# A helical minibinder on the sheet of an integron cassette protein

The target was a bacterial integron gene cassette protein, and the binder a 68-residue helical miniprotein.

Target sequence: MPQVLILDSTGGALTARNLKDTLETALHTIVAKELGTSDILLDPSKVGVVTIPCSMNYFEAGPTSQICIMVFAHWSQEREDNLESVRVPQIAAGVREILPEDICGGVFVRLAPGGFAKF

Starting binder: NPDHPGHSPEEVRAGGERAIDAYADVMLNTESRDEQIRAFQERARRYRSQGFSNFARFFEFVAAALSQ

The site lay mostly on the target's strands, where L5, I52, M70 and F72 formed a hydrophobic floor, bordered by Q3, H74, R110 and a loop carrying Y58, F59 and E60. The binder's first helix covered target F72, while its third lay against target I52 and P53.

Every structure and every effect on binding described here was computed by a prediction model, not measured. Each step made replacements in the best design so far, and only improvements were carried forward.

## The polar rim and the end of helix 1

The first step was E31->K/F55->D. Binder E31, in a loop, had rested on target F116, and F55, in helix 3, on target Y58. Predicted binding was far weaker, and the model could not place the binder with confidence. A carboxylate against an aromatic ring was a plausible cause, though the charge reversal could also have mattered.

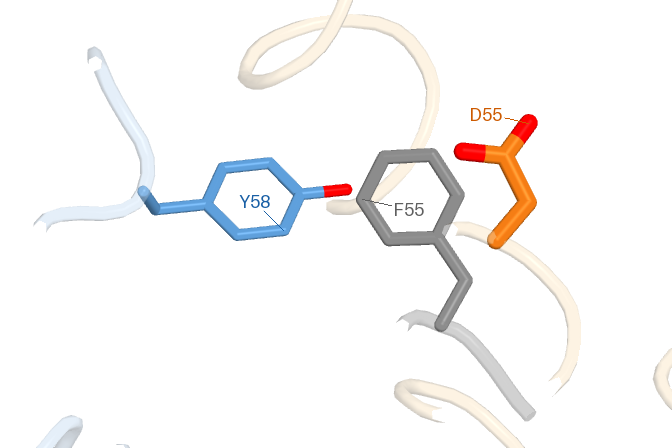
F55->D beside target Y58, with the old side chain gray, the new one orange and target residues blue. Here and below, any dashes link polar atoms that lie close in one sampled model; the text counts only contacts that most of the models share.

D21->N/F55->L changed the helix 1 aspartate paired with target R110, along with the ring against target Y58. Predicted affinity was about the same, so the starting design stayed. N21 hydrogen-bonded to R110, and L55 had no lasting partner. Binder E17 formed a salt bridge with R110 and binder N29 reached target F116, perhaps compensating.

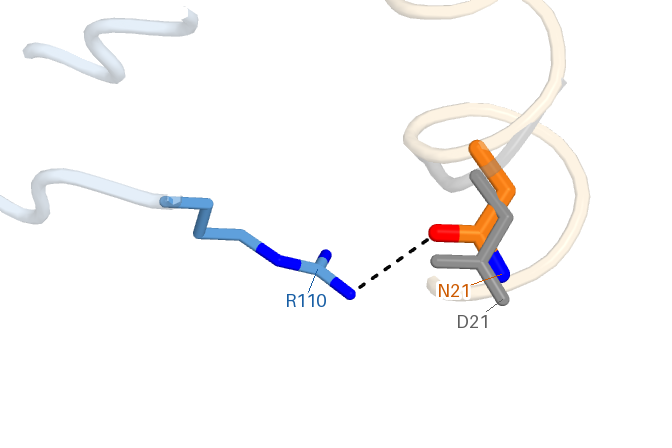
D21->N with target R110.

In L28->F/F61->M, the helix 1 leucine had sat on target F72 and A73, its backbone hydrogen-bonded to H74, while the helix 3 phenylalanine had covered target I52 and P53. The variant was less likely to bind, by the model. M61 kept both partners; F28 added side-chain contact with target H74 and A112 but lost the hydrogen bond.

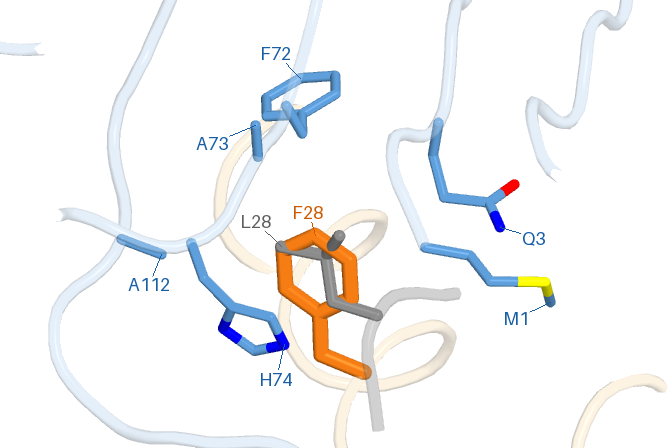
L28->F among target F72, A73, H74 and A112.

L28->F was then made alone, at the same seat on target F72 and A73. Predicted binding was again weaker, so this replacement was enough to do harm. The ring touched target H74 without the backbone bond, suggesting that its bulk disturbed the seating of the helix end.

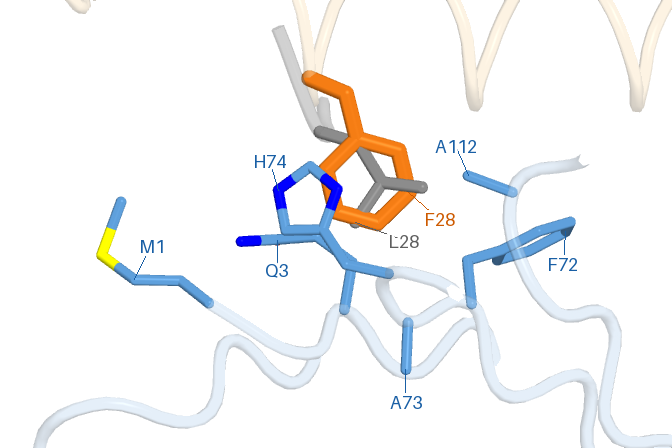
L28->F alone, with target F72, A73, H74 and A112.

H4->F/Q36->R changed a loop residue and a helix 2 residue, neither in steady contact with the target. Predicted affinity was higher, and this became the best design so far. F4 still had no regular partner, R36 grazed target Q3, and binder E31 now rested on target M1. These small changes did not clearly explain the gain.

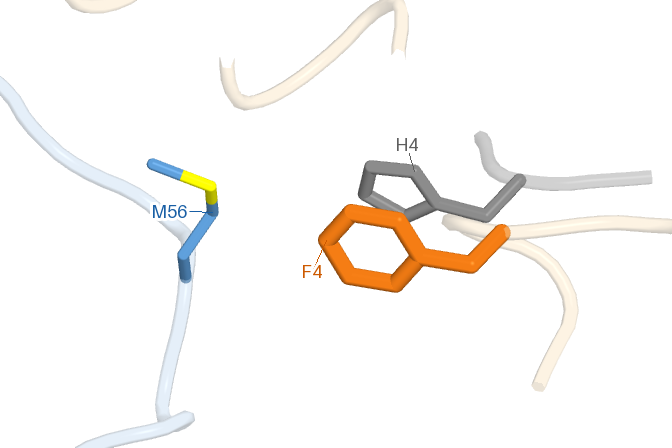
H4->F with target M56.

L28->I put an isomer in place of the leucine on target F72 and A73. Predicted affinity was far lower. I28 kept both and reached target A112, but the bond to target H74 disappeared, as did the contacts of binder E31 and F55 with target M1 and Y58. Branching next to the backbone probably fitted this spot poorly.

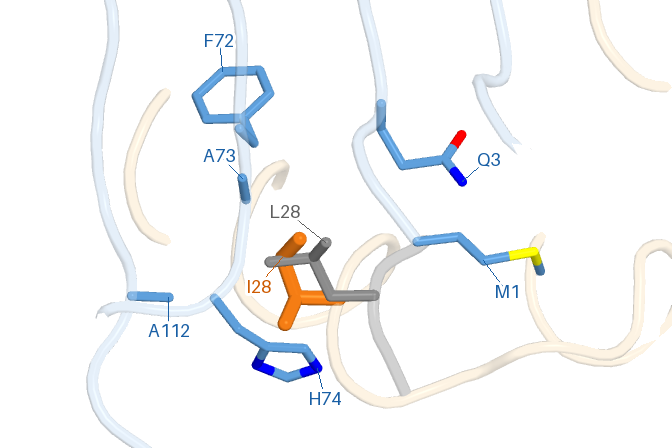
L28->I among target F72, A73, H74 and A112.

## The hydrophobic floor and its edges

F58->M replaced the helix 3 ring lying on target L5 and I52. Predicted binding was essentially unchanged, and F58 stayed. Methionine only brushed those residues, but a flexible nonpolar chain was apparently an adequate substitute.

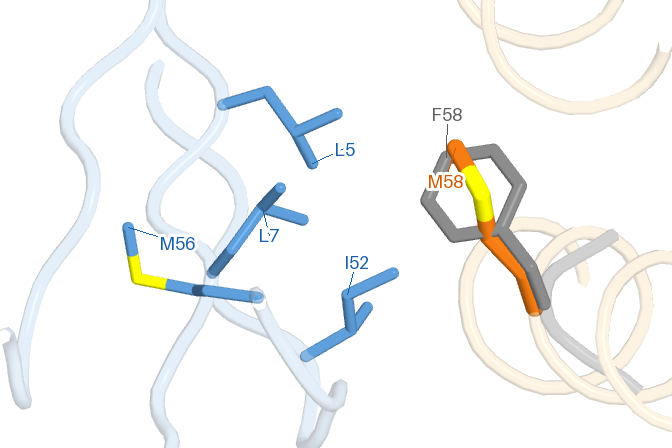
F58->M with target L5, L7, I52 and M56.

E31->M/F58->R changed that same ring and the glutamate on target M1. By the model, the variant was much less likely to bind, and no reliable arrangement emerged. Burying arginine's charge on the hydrophobic floor was the likelier problem, though it was not tested alone.

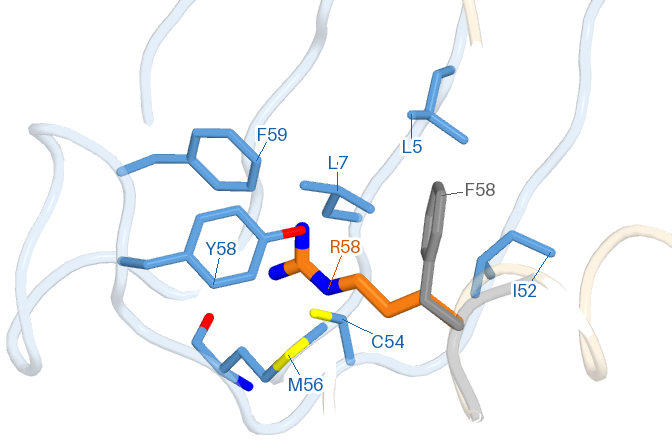
F58->R, with the variant laid onto the earlier pose, near target L5, I52, M56 and F59.

In R36->Y/N54->V, the arginine had grazed target Q3, and the helix 3 asparagine had leaned on target M56. Predicted binding was much weaker. The binder's position became uncertain, leaving no contacts to explain the loss, although valine's low helix propensity may have contributed.

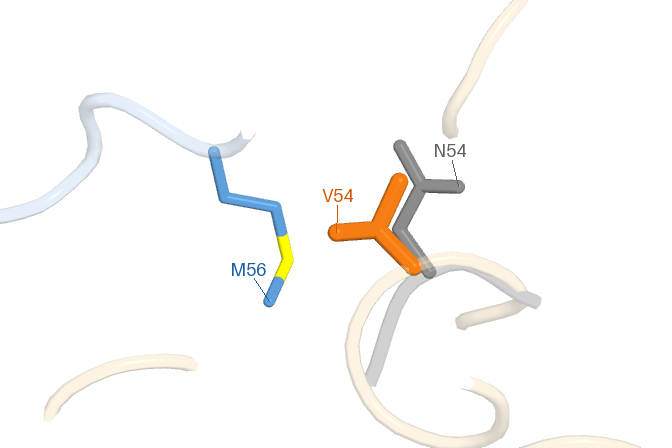
N54->V, with the variant laid onto the earlier pose, beside target M56.

A24->Y changed the helix 1 alanine facing target F72. Predicted affinity fell sharply, and the model found no convincing placement. A methyl group presumably let the helix lie close to the sheet, leaving no room for a tyrosine ring.

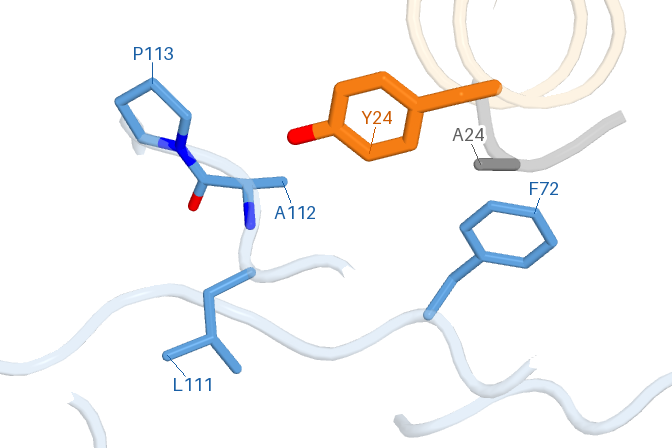
A24->Y with target F72, L111, A112 and P113.

L28->A shortened the side chain on target F72 and A73. The model rated binding far less likely and could not settle the complex. Since larger and differently branched residues had also lost ground, the site seemed to need both leucine's volume and its shape.

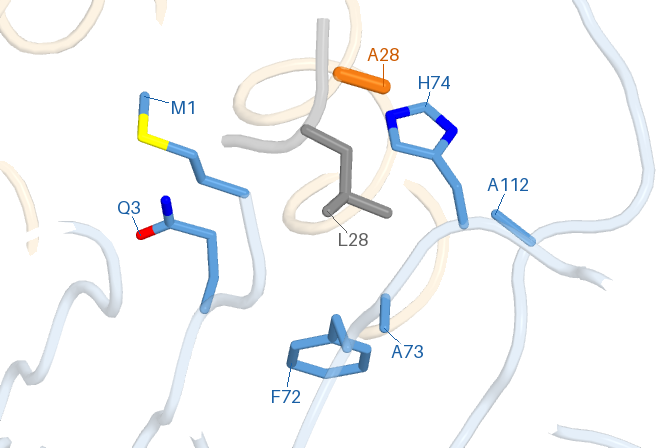
L28->A, with the variant laid onto the earlier pose, near target F72, A73 and H74.

F61->T replaced the helix 3 ring over target I52 and P53. Predicted binding was stronger, and T61 joined F4 and R36 in the best design so far. Threonine touched only I52, so added packing at this position was not the reason. A smaller, more polar residue may have let helix 3 settle differently.

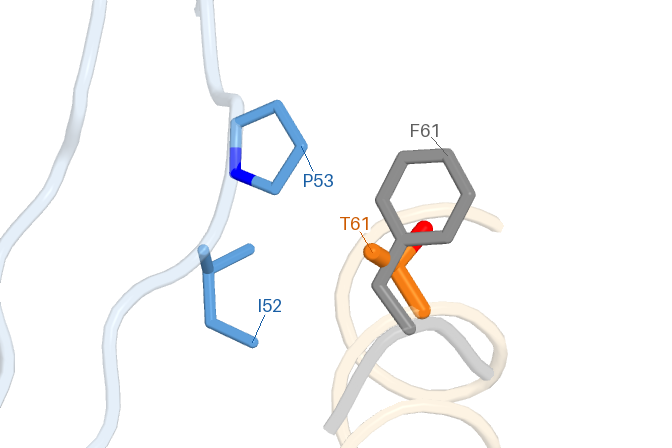
F61->T with target I52 and P53.

M27->F/V62->G altered a helix 1 contact with target Q3 and a helix 3 contact with target I52. Predicted affinity was much lower. F27 spread onto target L5 and F72, G62 scarcely reached I52, and the binder shifted toward target F108, losing contacts with target M56, Y58 and F59. Adding bulk under one helix while removing it under the other may have tipped the bundle.

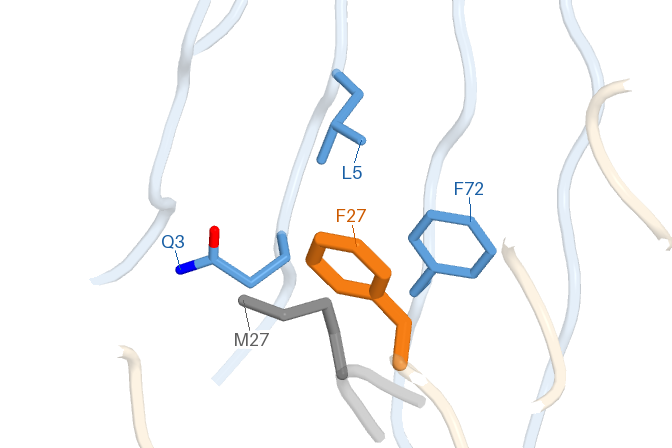
M27->F, with the old binder laid onto the new pose, near target Q3, L5 and F72.

M27->V/L28->I changed neighbours that had touched target Q3 and target F72 and A73, respectively. Predicted binding was far weaker. V27 added target F72, I28 added target A112, and binder R36 hydrogen-bonded to Q3, while binder N54 left target M56. Isoleucine had already been costly alone and could account for the result despite the new contacts.

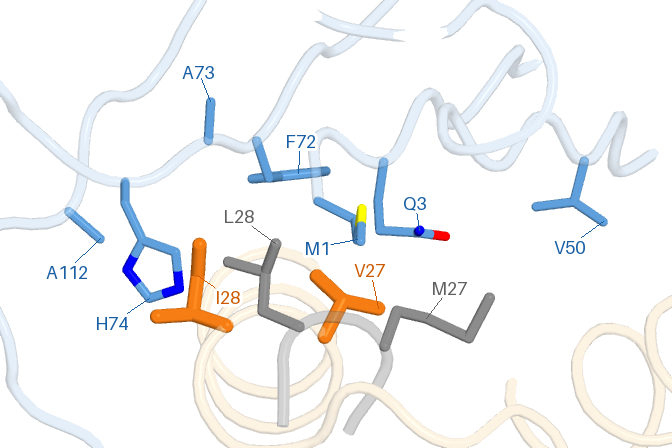
M27->V/L28->I with target Q3, F72, A73 and A112.

In Y23->V/E31->M, the helix 1 tyrosine had spanned target L5 and F72, and the glutamate had just reached target M1. Predicted affinity was lower. V23 held only F72, M31 had no stable partner, and binder I20 slipped off F72. Valine was probably too short to span the floor, though the two replacements were not separated.

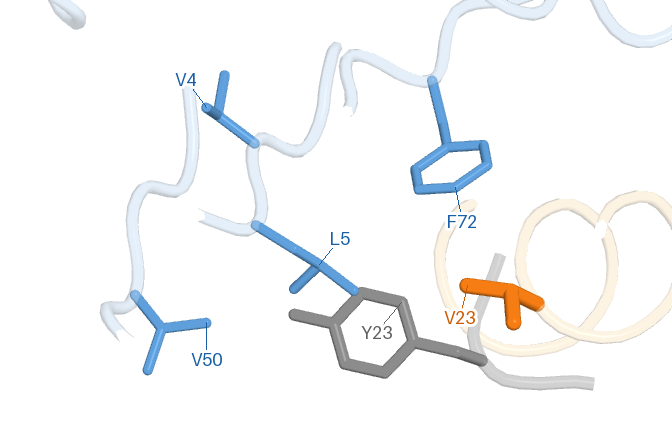
Y23->V with target V4, L5, V50 and F72.

## Around the target's aromatic loop

I20->F/F58->Y changed the helix 1 isoleucine on target F59, M70 and F72, and the phenylalanine that by then lay on target I52, M56 and F59. The model made this variant much less likely to bind. F20 gained target L7, but neither new residue touched F59, and binder F4 and F55 moved from target Y58 to M56. The added bulk may have loosened the hold on the loop's rings.

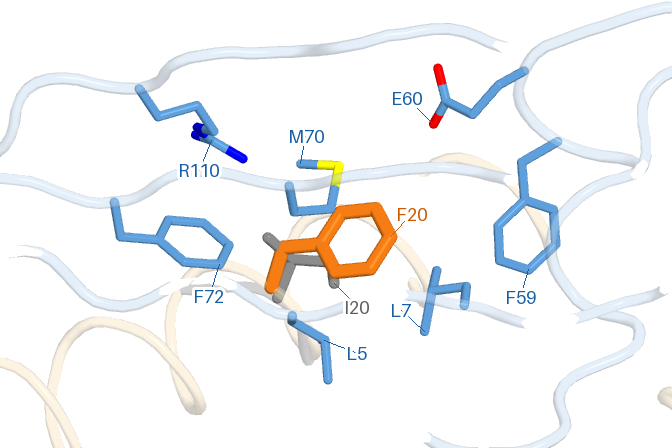
I20->F among target L7, F59, M70 and F72.

F4->Y/F58->H changed the same helix 3 ring together with binder F4, which now rested on target Y58. Predicted binding weakened greatly. Y4 lost its partner, H58 kept only target M56, and binder T61 left target I52. Both rings had become more polar, which probably suited these nonpolar contacts poorly.

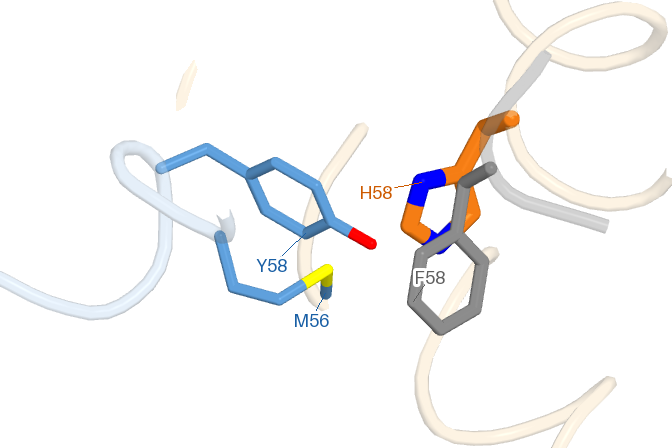
F58->H, with the old binder laid onto the new pose, near target M56 and Y58.

In A19->V/T61->R, the helix 1 alanine had touched target F59, and the threonine target I52. Predicted affinity was higher, and both replacements entered the best design so far. V19 made no persistent contact, whereas R61 lay along target I52 and P53 and hydrogen-bonded to the P53 backbone. Arginine's nonpolar stem and polar tip plausibly suited this edge, although V19 may have helped too. The gain came despite binder E17 approaching the like-charged target E60.

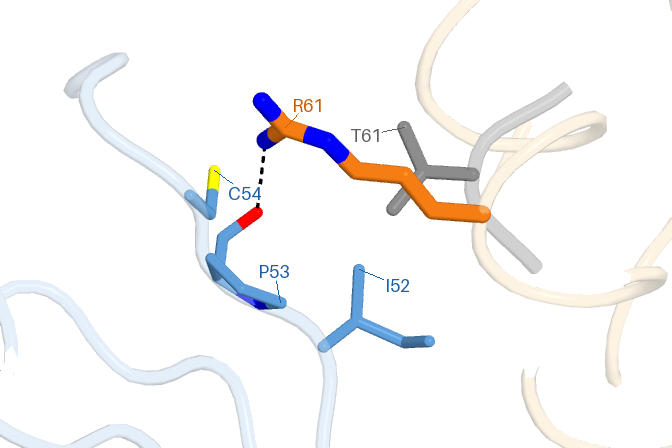
T61->R with target I52, P53 and C54.

E17->K/L28->Q changed that helix 1 glutamate, also paired with target R110, and the leucine at target F72, A73 and H74. Predicted binding was far weaker. K17 found no steady partner, not even E60, and Q28 only skimmed target A112. Losing the salt bridge and putting an amide on a hydrophobic seat could both have contributed.

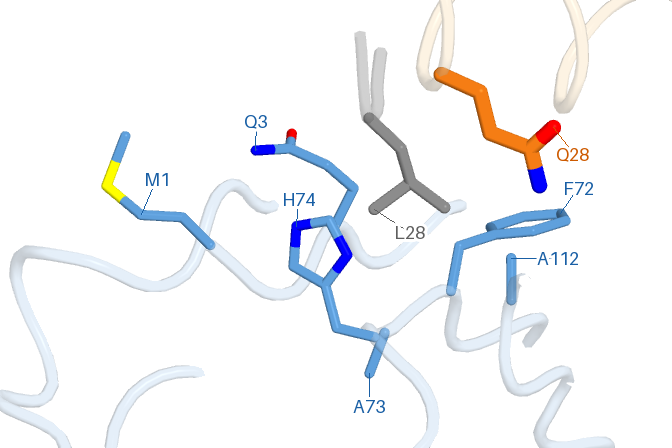
L28->Q among target F72, A73, H74 and A112.

## The interface as a whole

The best design overall carried H4->F/A19->V/Q36->R/F61->R, and its predicted binding was far stronger than the starting design's, with a confidently modelled interface.

Final binder: NPDFPGHSPEEVRAGGERVIDAYADVMLNTESRDERIRAFQERARRYRSQGFSNFARFFERVAAALSQ

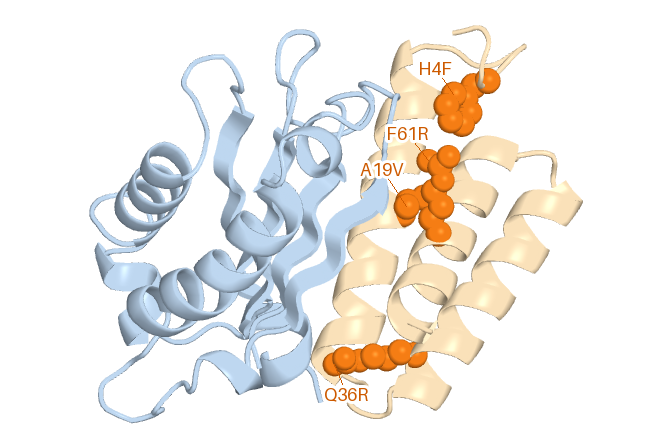
The final complex, with the target pale blue, the binder pale orange and side chains that differ from the start as orange spheres.

The predictions favored a closely fitted nonpolar face on helix 1, with binder I20, Y23, a small A24 and L28 gathered around target F72, and M27 beside target Q3. On helix 3 they favored phenylalanine or methionine at 58 and valine at 62 against target I52, while position 61 did well with a polar residue, arginine in the best design. At the rim, binder F4 and F55 met target Y58, and acidic E17 and D21 met target R110, though asparagine was tolerated at 21.

The clearest things to avoid, by the model, were a bulky ring at binder position 24 and any of the tested departures from leucine at 28. Paired replacements also argued, less directly, against polar side chains at 58, aspartate at 55, lysine at 17, enlarging 20 or 27, and shrinking 23 or 62. Preserving the fit on the hydrophobic floor appeared to matter more than reaching additional target residues.